A tryptophan, the only one in the target's sequence, sat in a helix at the site examined here. The target was a HEAT repeat protein from Actinomycetes, or possibly one domain of it, and the site combined small hydrophobic residues and many arginines on helices with a few loop residues. The binder was a minibinder of 72 residues. All structures and effects on binding described here came from computation, not experiment.

Target sequence: MAKSQAELRAQLSDIEPDEHTYAGIGPEDVEALTALMHDEEGWLAARAVHALSRVDDGSARRAVRSAAESPRLEVAAAAASCAARLPGREADEVLARLLDDRRPAVRKVAVRSVTDRNASSLRRRVADLASSDDDPRIRDVAGRRSSSFTAD

Starting binder sequence: NKIRFDYPDGDLEDEILEEFFWSSIIVVKALKGMSKEEARELLSKLSKKFLKFLYRNVEDEEIREKVLEALR

Modelled complex:
């Protein structure tokens, strides 16, 4: 039985999330979670994206990809953080977009989310950002992230 | 808000750091208007790992002092 928005809000509102915060969430909850993704509270909207990213369902994956297009900082950053849970090609597509996002905070999360599992073109883009990004904090994070890759 | 959207480098996994960041926003909001005793009770239920993260990233001095007390 699908959970209501109120039930999902209560479940996702743990101050310190753990393995139970996202428990029992499935495809039947995608509609309510997508609604919560638009909640006025940014932290709740971000957690709704995290919850959606844990659902093995095409509509949930589409919602996460949609979150990457969001004008809301919290929602787009959550999509960057969750990208690893998407199928590899989809993860790479989301991260490629977010590495070029005009918002530094989004680029920072995207940089931290790229790993050796991602396409080599993304790892090269992170390395390029270490010298080319307008924001010195992004250059620093990208340099550190790029140093940790095991492939050239 | 006194929490910046900056993820510090550290020993924590990136996903844990992000969740701690969102948790910090929730806690800062919850602490507004709480009495000293209510705040102490709330913070006493939180992990030391999270409290250390919160202390390092919150700029509000009143909140930082409450968190420091909870770490003692």
């Amino acid at each position: 039985m699908a959970k209501s928005q109120a039930e999902l809000r209560a479940q996702l509102s743990d101050i310190e999330p753990d393995e139970h915060t996202y428990a029992g969430i499935g495809p039947e909850d995608v509609e309510a979670l997508t609604a919560l993704m638009h909640d006025e509270e940014g932290w709740l909207a971000a957690r709704a994206v995290h919850a959606l990213s844990r659902v093995d369902d095409g509509s949930a994956r589409r919602a996460v990809r949609s979150a990457a297009e969001s004008p809301r900082l919290e929602v787009a950053a959550a999509a960057a953080s969750c990208a690893a849970r998407l199928p590899g090609r989809e993860a790479d597509e989301v991260l490629a977009r977010l590495l070029d996002d005009r918002r530094p905070a989004v680029r920072k999360v995207a940089v931290r989310s790229v790993t050796d599992r991602n396409a080599s073109s993304l790892r090269r883009r992170v390395a390029d950002l270490a010298s080319s990004d307008d924001d010195p904090r992004i250059r620093d994070v990208a340099g550190r992230r790029s140093s940790s890759f095991t492939a050239d | 808000n006194k929490i910046r959207f900056d993820y510090p480098d550290g020993d924590l996994e990136d996903e844990i750091l992000e969740e701690f960041f969102w948790s910090s926003i929730i806690v800062v909001k919850a602490l507004k208007g709480m009495s000293k005793e209510e705040a102490r009770e709330l913070l006493s239920k939180l992990s030391k790992k999270f409290l250390k993260f919160l202390y390092r990233n919150v700029e509000d001095e009143e909140i930082r002092e409450k968190v420091l007390e909870a770490l003692r």

The first variant carried E18L, in the binder's first helix. The starting design had no reliably modelled pose, so no contacts could be assigned to the glutamate. The edit was expected to help, and it became the running best. The leucine lay against target A77 and S81, small residues that probably suited a nonpolar neighbor better than a charged one.

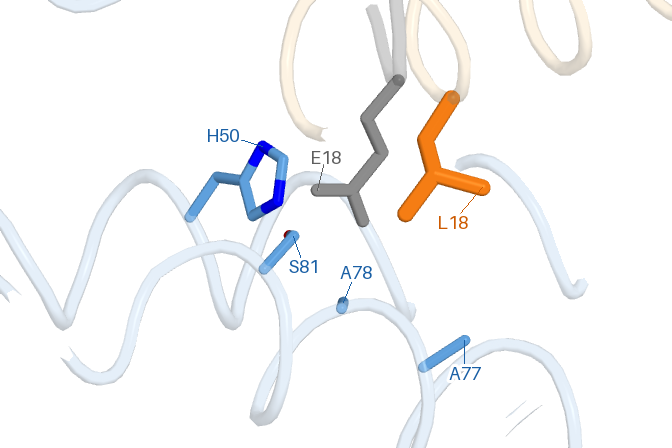
E18L is shown with target H50, A77, A78 and S81, with the old side chain in gray, the new one in orange and target residues in blue. Each close-up shows one of several predicted models, with close polar atoms joined by dashes; only those that persist from model to model count as bonds in the text.

E19D shortened the next binder residue, a glutamate that touched target P17 and Y22, hydrogen-bonded to Y22 and H50, and formed a salt bridge with R47. This variant was expected to be a weaker binder. Aspartate kept the links to Y22 and R47 but lost H50, while binder I26, V27 and L42 lost contact with target I15. The position apparently needed reach as well as charge.

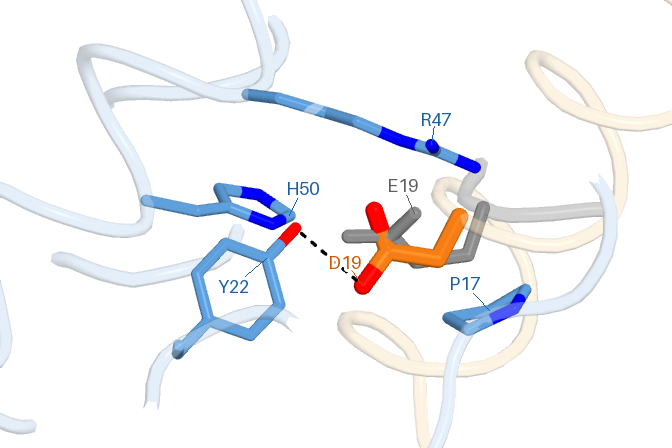
E19D is shown with target P17, Y22, R47 and H50.

W22K replaced the binder tryptophan that rested against target W43, A46, R47, H50 and A78. It was expected to hurt badly, and no dependable pose remained. A flexible lysine probably could not fill the space of the broad ring, and it brought positive charge toward target R47.

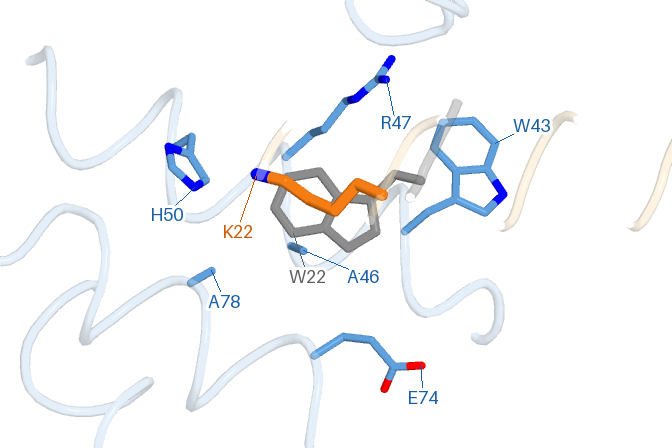
W22K is shown with target W43, A46, R47, H50, E74 and A78.

E19F put an aromatic ring in place of the glutamate bonded to target Y22, R47 and H50. A much weaker binder was expected, and the complex could not be modelled with confidence. Phenylalanine could supply neither the hydrogen bonds nor the salt bridge, which suggested that these polar partners favored a full-length acidic side chain.

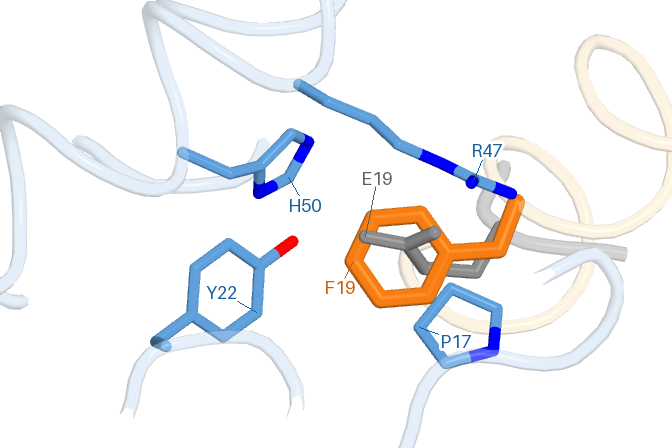
E19F is shown with target P17, Y22, R47 and H50.

D14S removed a first-helix aspartate that lay against target R112 and formed a salt bridge with it. The variant was expected to be a stronger binder and became the running best. Serine still touched R112, and now also touched and hydrogen-bonded to target S113. A small hydroxyl apparently fitted here well enough to outweigh the lost charge pair.

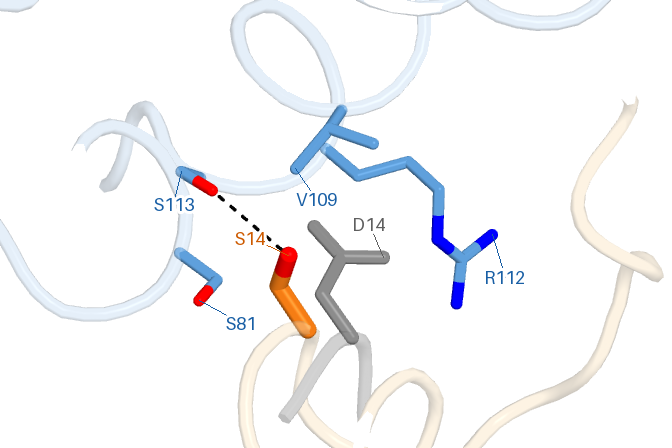
D14S is shown with target S81, V109, R112 and S113.

S47R altered a binder loop serine that made both backbone and side-chain hydrogen bonds with target E16. The edit was expected to hurt severely, leaving no trustworthy pose. Although arginine complemented the glutamate in charge, it was probably too long to reproduce the serine's close-range bonding.

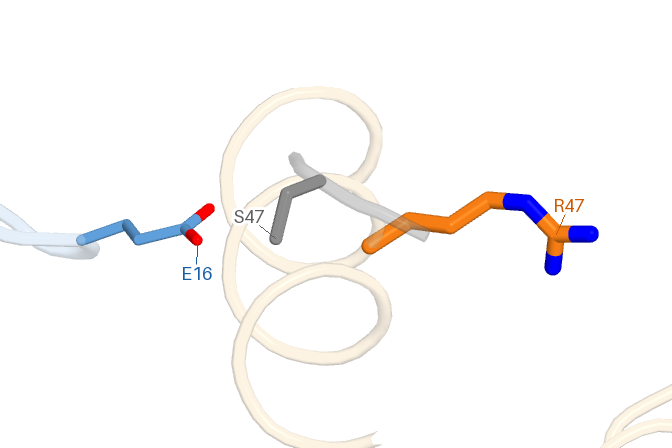
S47R is shown with target E16, the variant laid onto the earlier design's pose.

E15K reversed the charge of a first-helix glutamate that touched target H50 and formed salt bridges with R54 and R85. This was expected to give a far weaker binder. The salt bridges disappeared and the lysine sat near target R85, so attraction had probably turned into repulsion.

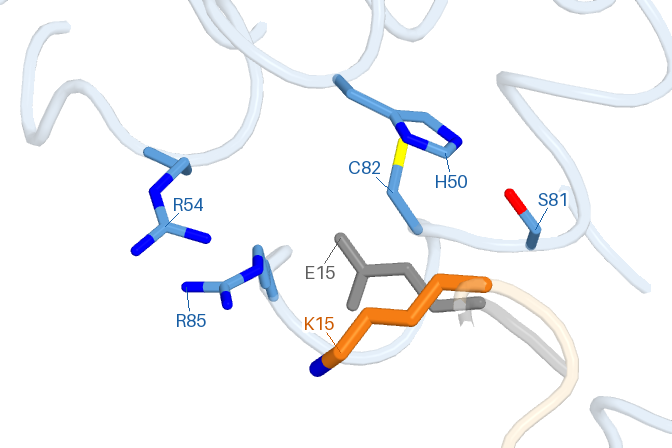
E15K is shown with target H50, R54, S81, C82 and R85.

I26L, further along the helix, exchanged an isoleucine that contacted target I15 and W43 for its isomer. It was expected to make little difference, and the running best stood. Leucine kept both partners, although neighboring contacts shifted, with binder W22 trading target R47 and H50 for G42 and E74. Either branching pattern seemed able to cover this hydrophobic patch.

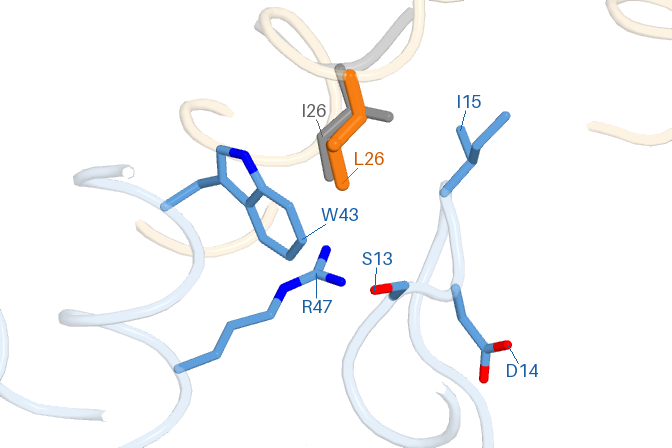
I26L is shown with target S13, D14, I15, W43 and R47.

S14G took away the serine side chain that touched target R112 and hydrogen-bonded to S113. The edit was expected to hurt. Glycine only grazed target S81, and binder D6 lost its salt bridge to target R137. The missing hydroxyl was a likely cause, perhaps compounded by glycine's tendency to loosen a helix.

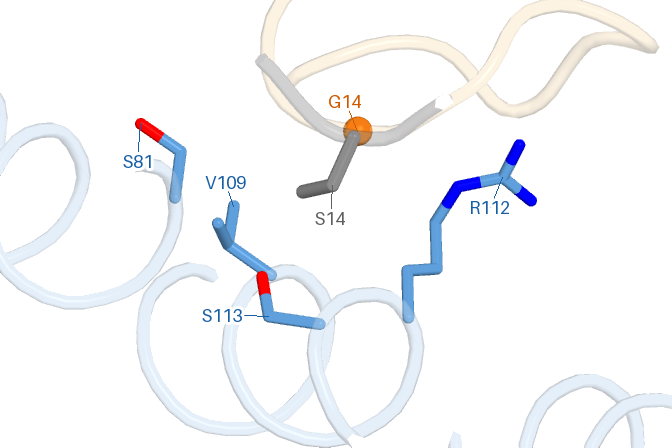
S14G is shown with target S81, V109, R112 and S113.

I3R changed a residue in the binder's N-terminal loop that made only marginal contact with target E74. A much stronger binder was expected, and this variant became the running best. The arginine merely brushed target R102, P104 and R137, while binder Y7 gained contact with target L73 and binder E19 lost it with target P17. These small changes did not explain so large a gain.

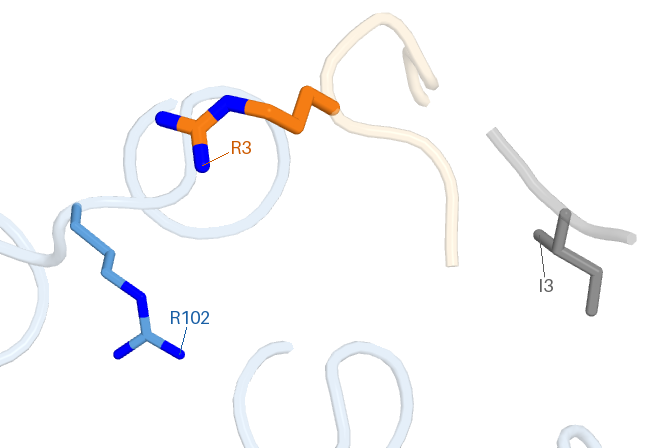
I3R is shown with target R102, the old binder laid onto the new pose.

L46F enlarged a binder loop leucine that leaned on target I15. It was expected to hurt considerably. The ring touched both I15 and E16 of the target, and some first-helix contacts were gained, but distant ones were lost: binder F5 with target A105, binder D6 with target R137, and the salt bridge from binder D9 to target K108. The extra bulk may have shifted how the whole binder sat.

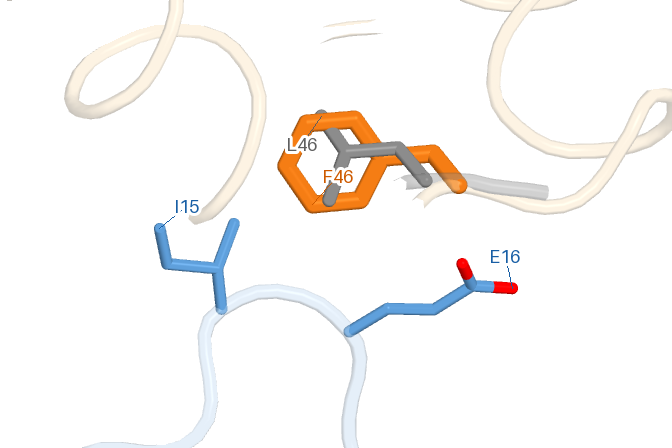
L46F is shown with target I15 and E16.

D9N neutralized an N-terminal loop aspartate that formed salt bridges with target K108 and R144. Binding was expected to stay about the same, and the edit was not kept. Asparagine hydrogen-bonded to K108, and binder S14 gained contact with target S81. A neutral polar group was apparently enough here.

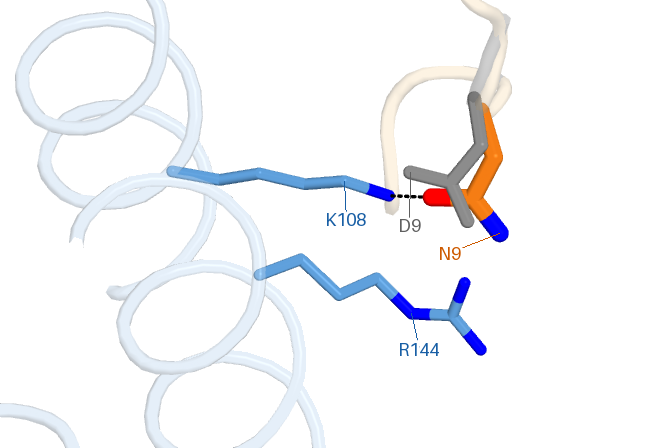
D9N is shown with target K108 and R144.

F50E replaced a phenylalanine in the binder's third helix that lay against target E16. The variant was expected to be a far weaker binder, and its pose was uncertain. Removing the ring and placing one acid near another were both plausible causes.

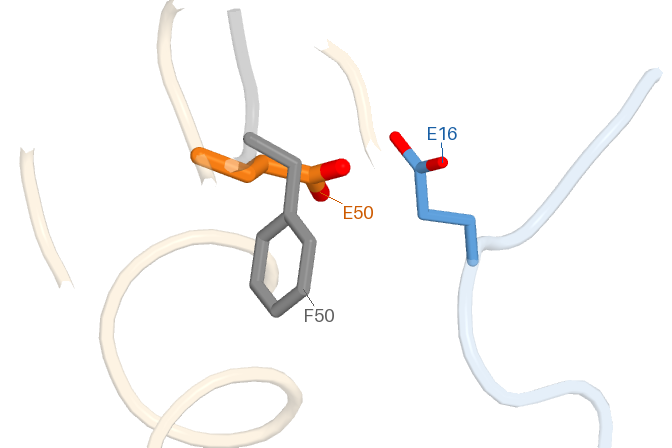
F50E is shown with target E16, the variant laid onto the earlier design's pose.

L46A trimmed the binder leucine that contacted target I15. This edit was expected to hurt greatly. Alanine scarcely reached target I15 and E16, and despite some gains elsewhere, binder F5 lost target L73 and A105 while binder D6 lost target R137. With both a larger and a smaller residue disturbing the distant N-terminal loop, leucine's size seemed to help set the binder's position.

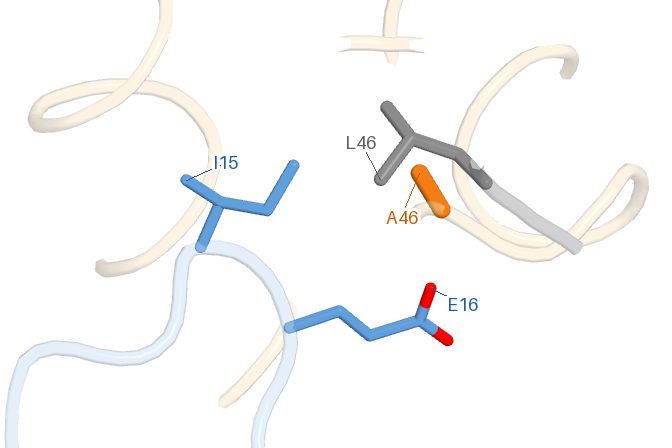
L46A is shown with target I15 and E16.

F50Y added a hydroxyl to the binder ring that rested on target E16. Small as the edit was, a much weaker binder was expected. Tyrosine touched target I15 as well as E16, and binder D9 gained a salt bridge to target R112, but binder W22 lost target R47 and H50. Similar losses had been tolerated with I26L, so the contacts did not fully account for the outcome. Together with F50E, the result suggested a preference for a wholly nonpolar ring.

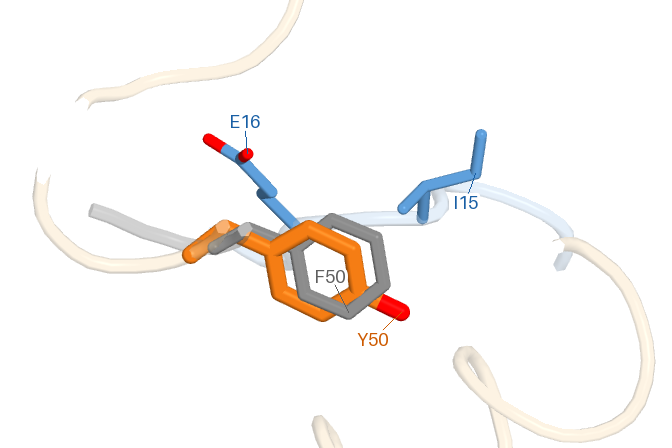
F50Y is shown with target I15 and E16.

G10S added a side chain to a binder loop glycine whose backbone hydrogen-bonded to target R112. It was expected neither to help nor to hurt appreciably, and was not carried forward. The backbone bond survived, probably explaining the tolerance, although other contacts shifted, including loss of the salt bridge between binder D9 and target R144.

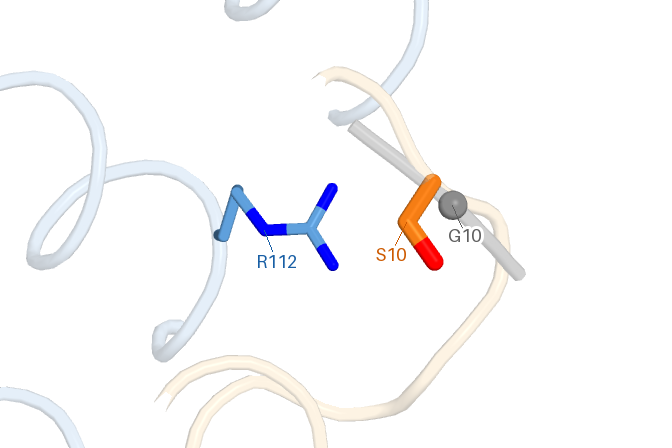
G10S is shown with target R112.

The best design overall carried I3R+D14S+E18L. It was expected to be a far stronger binder than the starting design, and its interface was modelled with confidence.

Final binder sequence: NKRRFDYPDGDLESEILLEFFWSSIIVVKALKGMSKEEARELLSKLSKKFLKFLYRNVEDEEIREKVLEALR

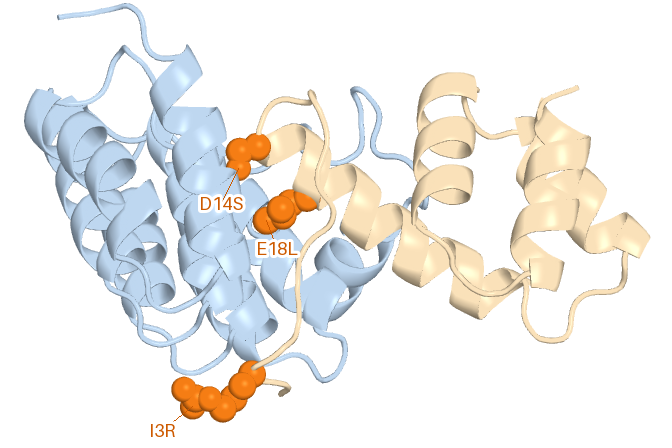
The whole final complex is shown with the target in pale blue, the binder in pale orange, and the side chains that differ from the start as orange spheres.

The predictions favored an interface built around the binder's first helix. That meant tryptophan at position 22 against target W43, A46, R47, H50 and A78, and leucine at 18, which finally lay on target A77 and V109. Glutamates were preferred at 15, facing target R54 and R85, and at 19, reaching target Y22, R47 and H50. Serine at 14, bonded to target S113, outperformed both aspartate and glycine. Against the target loop bearing I15 and E16, the favored binder residues were leucine at 46, serine at 47 and phenylalanine at 50. In the binder's N-terminal loop, arginine at 3 was strongly preferred to isoleucine for unclear reasons, while F5 and Y7, never edited, covered target L73 and A105.

Conservative edits were tolerated at binder positions 9, 10 and 26. The predictions argued against lysine at 15 or 22, a shorter acid or an aromatic ring at 19, a larger or smaller residue at 46, a long basic side chain at 47, and added polarity at 50.